Mutating a minibinder against a DUF4845 domain-containing protein

The starting design is a helical minibinder of 93 residues that rests its first and third helices against the target, a DUF4845 domain-containing protein from unclassified Acidobacteriota. All structures and binding outcomes here are computed, not measured.

Target sequence: MKVLIKLLIVALIANGTWRVGTAYMSYYKFKDAVRETTQHRGTKSDAQIHDRVFELANEYDIPVTDENLTITRQEDHTIVDGSYIQPIDIVPTFRYNWPFKVHIDTFVDGGPLPTVR

Starting design: SAVMFGLMLALLAQTVTAFLIEDLEDAGGEKSLRKAEEIRKIHDLMVEDTYNFYLEAEQIPEDDPDGHDGLMFEFAGTLANRVSDVRRIAAAN

The two are predicted to dock like this:
């Protein structure tokens, strides 16, 4: 086995794995930020929550639109549900459309703010 | 999907380990061959771990992305432990 060929194979696999891994990091950061925002919704309107979630998507480079992400406000919780495709360059010259699914359900009772009864 | 990423991690771990086994066998010394035998046992465990990961992932509903993610992280941890064991055997005198 030629050493240079083995190193090239490992480098290609490691590079592809790294690129997918960074997409997962962005995905988790987005989910955490959205979860925090919905827990702190307070008296924000549905429009304010919607605008904030899409601001977060832009910040973390999450390619969502109203067609693939829905935000539902209920009396005691907020649901963010959807899916998106993240194009990832696995290797030079090859791009794969990686699917991600988002489901966040936060309850006002579990918010980080202290509750005064 | 989390399953595809888990399989990429498995591919990386198994490929690196297989190349290490080949290098140790090509070296041909008694110590190198013994290391290769021990590392091959761990490689077989990686293959088994990967198969079990795939089977467990099939049992998680497609509308449960948190379940798939959790399984993937658990599998990544298992692979990391296997790789750590391989490194320890390879470095042993």
């Amino acid at each position: 086995m030629k050493v240079l060929i083995k190193l090239l194979i490992v480098a290609l696999i490691a590079n592809g794995t790294w690129r997918v891994g960074t997409a997962y990091m962005s995905y988790y950061k987005f989910k955490d930020a959205v979860r925090e925002t919905t827990q702190h919704r307070g008296t924000k309107s549905d429009a304010q929550i919607h605008d904030r979630v899409f601001e977060l998507a832009n910040e973390y480079d999450i390619p969502v639109t109203d067609e693939n992400l829905t935000i539902t406000r209920q009396e005691d919780h907020t649901i963010v549900d959807g899916s998106y495709i993240q194009p990832i360059d696995i290797v030079p010259t090859f791009r794969y459309n990686w699917p991600f699914k988002v489901h966040i359900d936060t309850f006002v009772d579990g918010g980080p703010l202290p509750t005064v009864r | 999907s989390a399953v595809m990423f888990g399989l990429m991690l498995a591919l990386l771990a198994q490929t690196v380990t297989a190349f290490l086994i080949e290098d140790l066998e090509d070296a041909g010394g008694e110590k190198s061959l013994r290391k290769a035998e021990e590392i091959r046992k761990i490689h077989d465990l990686m293959v088994e771990d990967t198969y079990n990961f795939y089977l467990e992932a099939e049992q998680i509903p497609e509308d449960d992305p948190d379940g798939h993610d959790g399984l993937m992280f658990e599998f990544a941890g298992t692979l990391a432990n296997r790789v750590s064991d391989v490194r320890r055997i390879a470095a042993a005198n």

Along binder helix 1, M4, F5, M8, L11, L12, T15, V16 and F19 cover a largely nonpolar surface, running from target Y96, W98 and Y24 to I9 and V10. Binder E22 and D23 then form salt bridges with target K6. On helix 3, binder D66 and D69 pair with target K31, and binder F73 leans on target Y28. Each candidate is made from, and compared with, the baseline, meaning the best design so far.

1. Assume E22K is introduced. Is binding predicted to drop?

Result: Yes, it is predicted to drop, and the baseline stays. Binder E22 forms a salt bridge with target K6, whereas lysine finds no lasting partner. Placing like charges together probably adds to the cost.

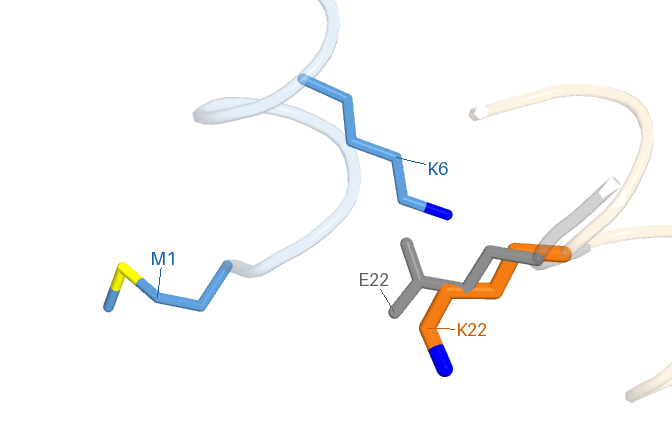
E22K near target M1 and K6, with the old side chain gray, the new one orange and target residues blue. Dashes in these pictures mark polar contacts in a single prediction; the text goes by what most predictions agree on, which may be fewer bonds.

2. In the model, does L12P tighten or loosen the complex?

Result: It loosens the modelled complex greatly and is discarded. Binder L12 lies against target I13 and A14, but the mutant cannot be placed reliably on the target. Proline lacks a backbone amide hydrogen and probably distorts helix 1, besides removing leucine's bulk.

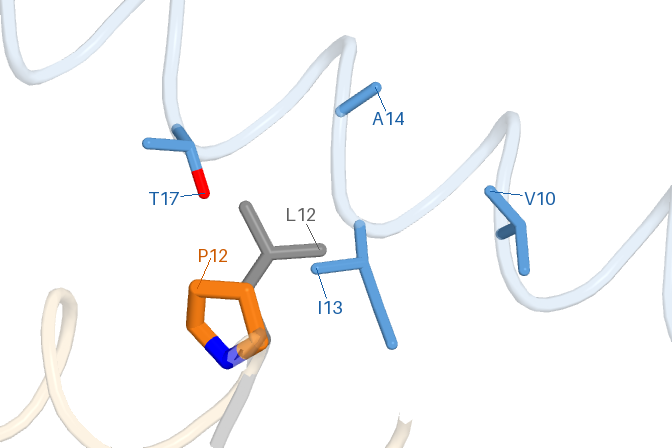
L12P beside target V10, I13, A14 and T17.

3. What happens to binding in the M8S/T15I/E22W candidate?

Result: It is predicted to fall sharply, so the baseline stands. Beforehand, binder M8 contacts target G16, V20 and W98, binder T15 meets target I13, and binder E22 pairs with target K6. Afterward, no dependable arrangement emerges. Small, polar serine may leave a gap, although its effect is not isolated.

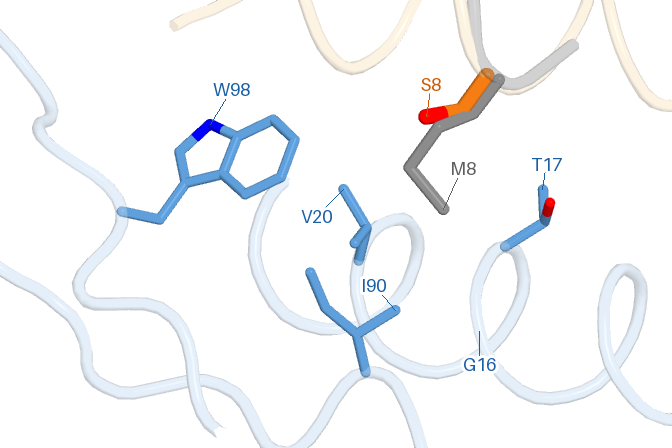
M8S among target G16, T17, V20, I90 and W98.

4. Is F5H predicted to bind worse than the baseline?

Result: Yes, far worse, and it is dropped. Binder F5 nestles against target V20, G21 and Y24; with histidine, the binding geometry becomes uncertain. Glycine leaves room on a helix surface for a ring, and the smaller, more polar histidine probably suits that hollow poorly.

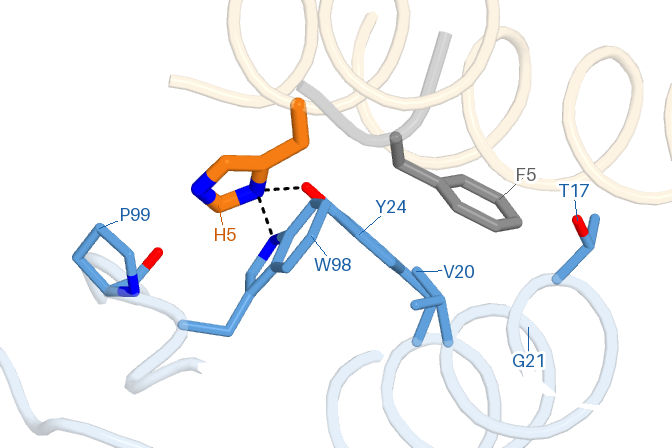
F5H with target V20, G21, Y24 and W98.

5. Assume D66E is introduced. Is binding predicted to drop?

Result: No, it is predicted to rise, and D66E joins the baseline. Both acids at this helix 3 position form a salt bridge with target K31. Glutamate's extra methylene may ease the reach, but the contacts alone do not explain the gain.

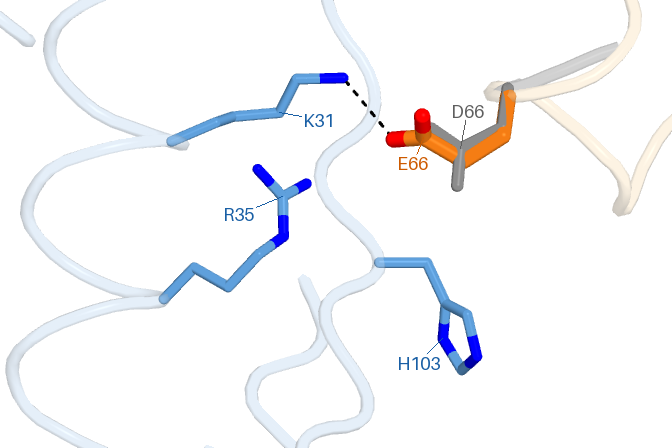
D66E near target K31, R35 and H103.

6. Does D26E tighten or loosen the modelled complex?

Result: Neither; it is about unchanged, and D26 is retained. In the current baseline, binder D26 on helix 1 pairs with target K2, while glutamate holds no consistent contact. This suggests that the salt bridge contributes little.

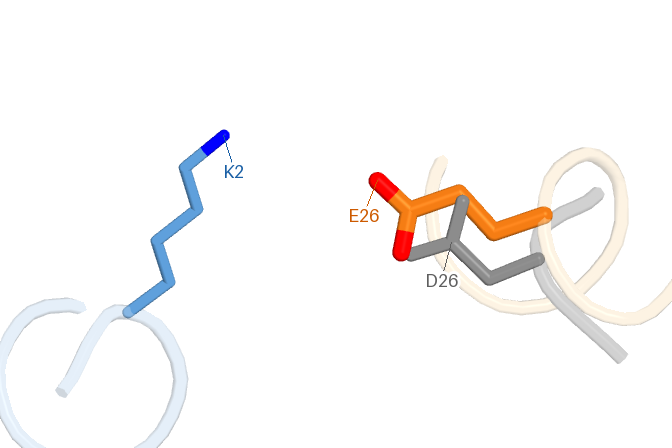
D26E beside target K2.

7. What happens to binding with T15L/E22I/D23V?

Result: Predicted binding falls steeply, and the mutations are set aside. Binder T15 originally touches target I13, while binder E22 pairs with target K2 and K6, and binder D23 with target K6. The candidate has no clear placement. Removing both acids is a plausible cause, though T15L may contribute.

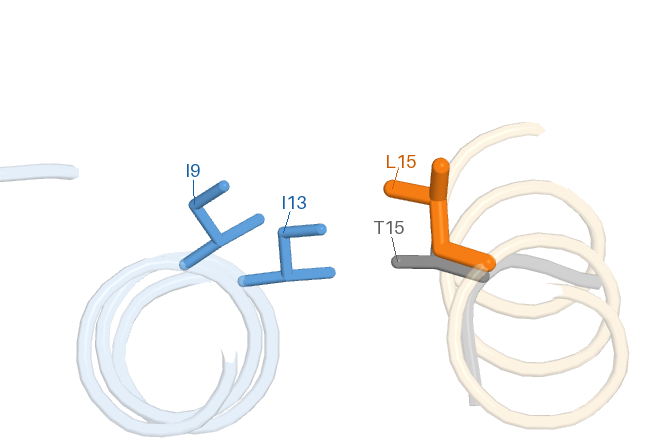
T15L, overlaid on the earlier design's pose, near target I9 and I13.

8. Is L9D/L12M/E66W expected to bind worse than the baseline?

Result: Yes, much worse, so nothing carries forward. In the baseline, binder L9 grazes target T17, binder L12 contacts target I13 and A14, and binder E66 pairs with target K31. The new contacts cannot be trusted. A charge beside the nonpolar face could be costly, as could either other mutation.

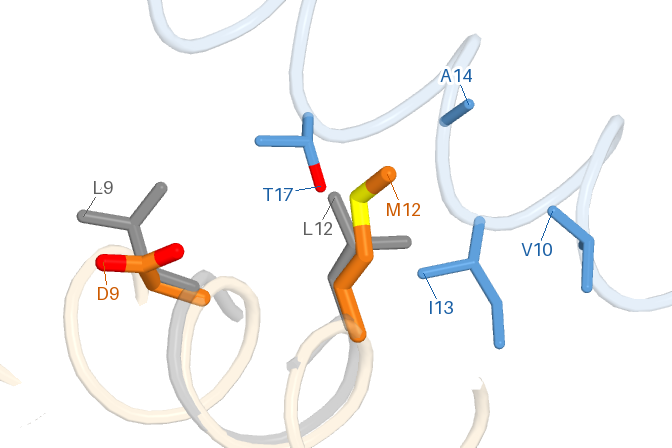
L12M and L9D with target V10, I13, A14 and T17.

9. Assume S1V/M4G/D69Y is introduced. Is binding predicted to drop?

Result: Yes, a large drop is predicted, and the baseline holds. Binder S1 makes a backbone hydrogen bond to target Y24, and binder M4 rests on target Y96 and W98. Binder D69 hydrogen-bonds to target Y27, touches Y28 and pairs with K31. No convincing complex remains, perhaps because glycine removes packing and tyrosine removes a charge.

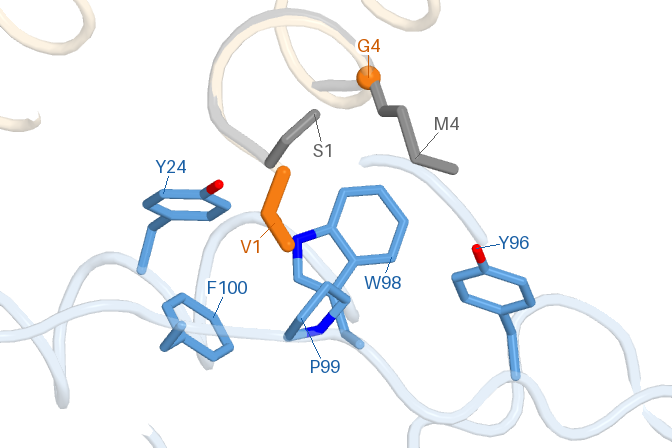
S1V and M4G, overlaid on the earlier design's pose, near target Y24, Y96 and W98.

10. In the model, does F5Y/V16L/E22R tighten or loosen the complex?

Result: It loosens the modelled complex severely and is rejected. Binder F5 normally meets target V20, G21 and Y24, and binder V16 meets target V10, but the candidate's position is unresolved. Larger side chains may crowd these sites, and arginine may repel target K2 and K6.

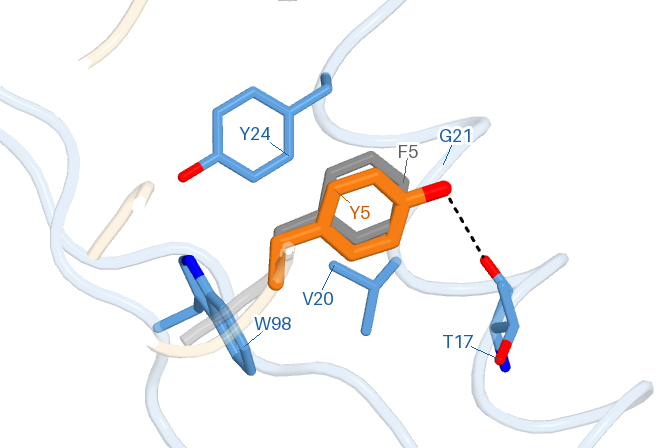
F5Y among target T17, V20, G21, Y24 and W98.

11. What happens to binding with A18K/I39L/D85E?

Result: It is predicted to stay about level, and the baseline is kept. These binder positions, on helices 1, 2 and 3 respectively, make no persistent target contact before or after. Binder E22 loses its salt bridge to target K2, again suggesting that this lysine matters little.

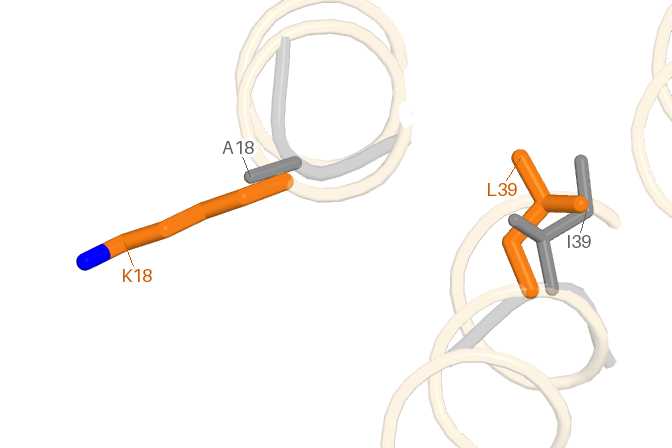
A18K and I39L, with no target residue close enough to draw.

12. Is L12T/F19I/P65Y predicted to bind worse than the baseline?

Result: Yes, far worse, and it is not kept. Binder T12 retains target I13 and hydrogen-bonds to T17, but loses A14. Binder I19 retains target K6 but loses I9 and V10, while binder Y65, like proline, touches target K101. Elsewhere, binder L9 gains target T17, binder M8 loses target G16, and binder E22 and D26 release target K2. The new contacts apparently cannot offset the thinner nonpolar packing.

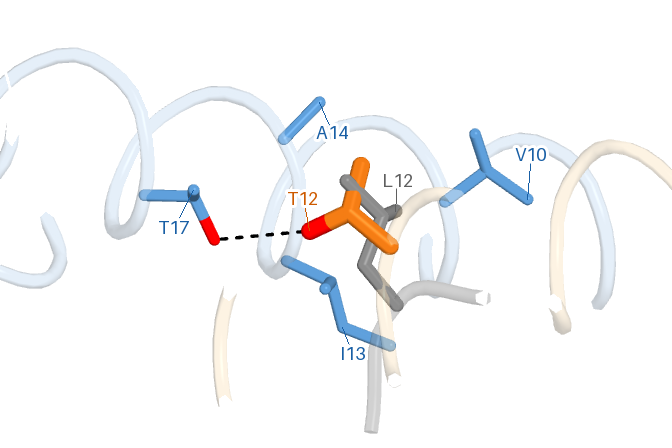
L12T beside target V10, I13, A14 and T17.

13. Assume A2P/T15H/D69G is introduced. Is binding predicted to drop?

Result: Yes, it is predicted to drop heavily, and the baseline stays. Binder A2 had offered a backbone hydrogen bond to target Y24, but the model now leaves the interface undefined. Histidine may fit poorly against target I13, and glycine cannot reproduce binder D69's side-chain contacts with target Y27, Y28 and K31. The individual effects are unknown.

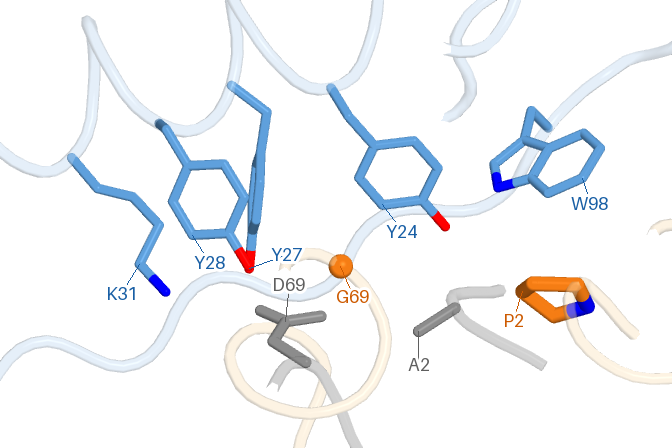
D69G and A2P with target Y24, Y27, Y28, K31 and W98.

14. Does F5M/E62Q/D69Y tighten or loosen the computed complex?

Result: It loosens the computed complex greatly and is discarded. With no reliable structure, the fate of the backbone hydrogen bond between binder loop residue E62 and target K101 is unknown. Losing the ring beside target G21 or the acid beside target K31 could explain the decline.

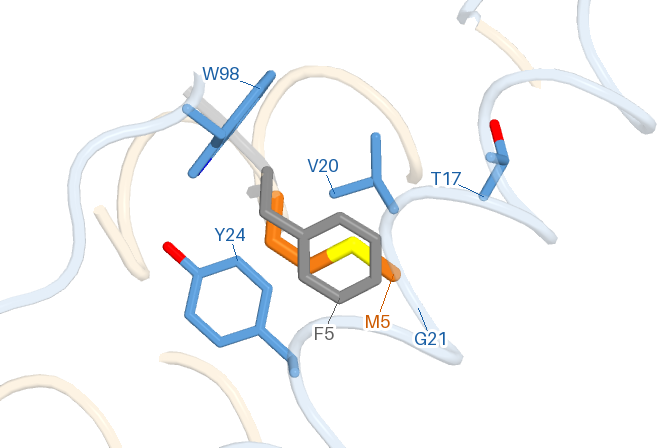
F5M near target T17, V20, G21, Y24 and W98.

15. What happens to binding with Q14H/A57S/F73L?

Result: It is predicted to go up, and all three mutations enter the baseline. Binder positions 14 (helix 1) and 57 (helix 2) have no stable target contact in either form. Binder L73 sits against target Y28, as phenylalanine does. Leucine may fit that ring better, but the contacts do not reveal which mutation helps.

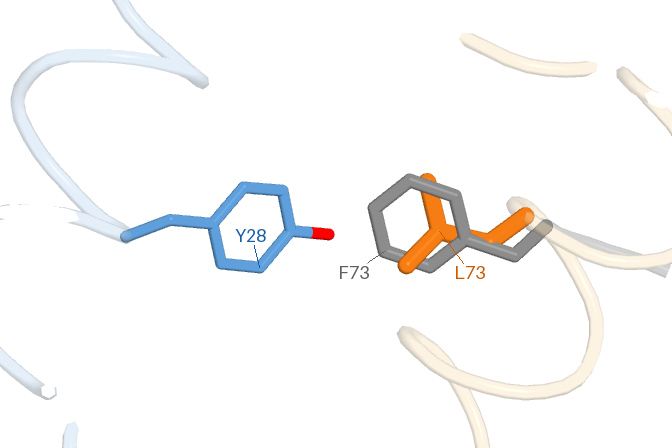
F73L beside target Y28.

16. Is E22D/E62D/E66V expected to bind worse than the baseline?

Result: No, the predictions are comparable, and the baseline remains. Binder D22 preserves the salt bridges to target K2 and K6, and binder D62 the backbone hydrogen bond to target K101. Binder V66 gives up target K31 and only brushes H103, so that bridge seems dispensable here, unless the other mutations compensate.

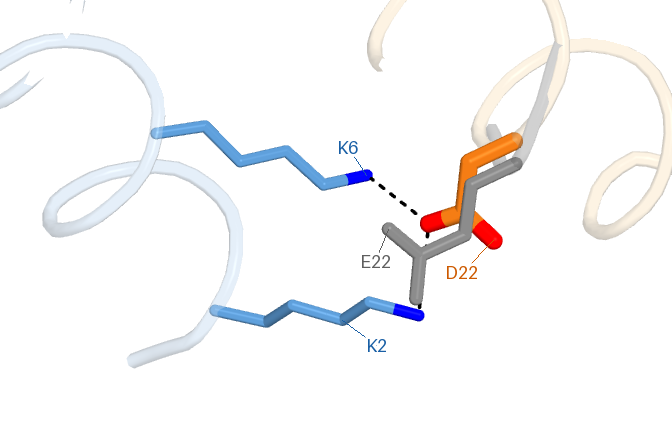
E22D near target K2 and K6.

17. Assume F19N is introduced. Is binding predicted to drop?

Result: Yes, it is predicted to drop sharply, and F19 stays. Binder F19 spans target K6, I9 and V10, whereas the mutant has no well-defined binding mode. Asparagine is probably too small and polar to cover this patch.

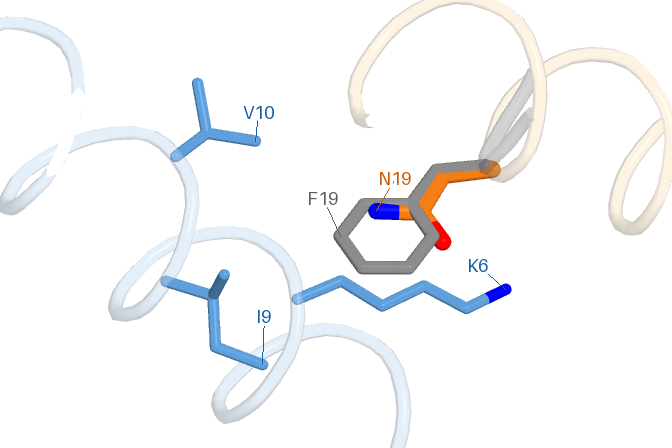
F19N, overlaid on the earlier design's pose, with target K6, I9 and V10.

The best design overall is D66E/Q14H/A57S/F73L. It is predicted to bind far better than the start, and its interface is modelled with confidence.

Final design: SAVMFGLMLALLAHTVTAFLIEDLEDAGGEKSLRKAEEIRKIHDLMVEDTYNFYLESEQIPEDDPEGHDGLMLEFAGTLANRVSDVRRIAAAN

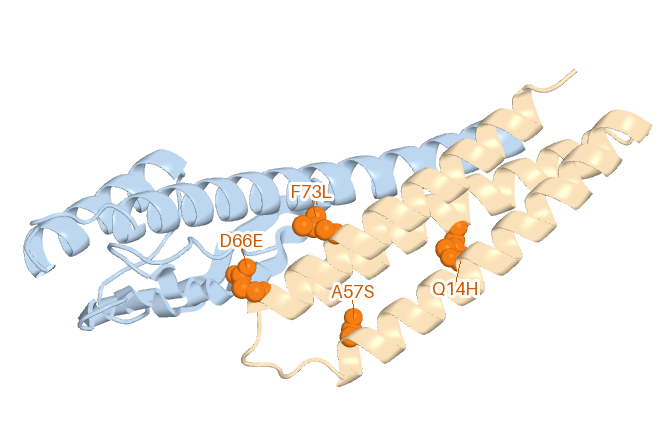
The whole final complex, with the target pale blue, the binder pale orange and side chains that differ from the start as orange spheres.

The predictions favor an intact nonpolar face on binder helix 1: phenylalanine at 5 for target V20, G21 and Y24, leucine at 12 for target I13 and A14, and phenylalanine at 19 for target K6, I9 and V10. Binder M4, M8, T15 and V16 also seem worth keeping, although they change only alongside other mutations.

Around that face, the predictions favor acids at binder positions 22 and probably 23, opposite target K6, while pairing with target K2 appears optional. On binder helix 3, they favor glutamate over aspartate at 66 and, on evidence from combined mutations, aspartate at 69 for target Y27 and K31 and leucine at 73 for target Y28. They argue against proline within helix 1, small or polar replacements for its nonpolar anchors, and positive charge facing target K6.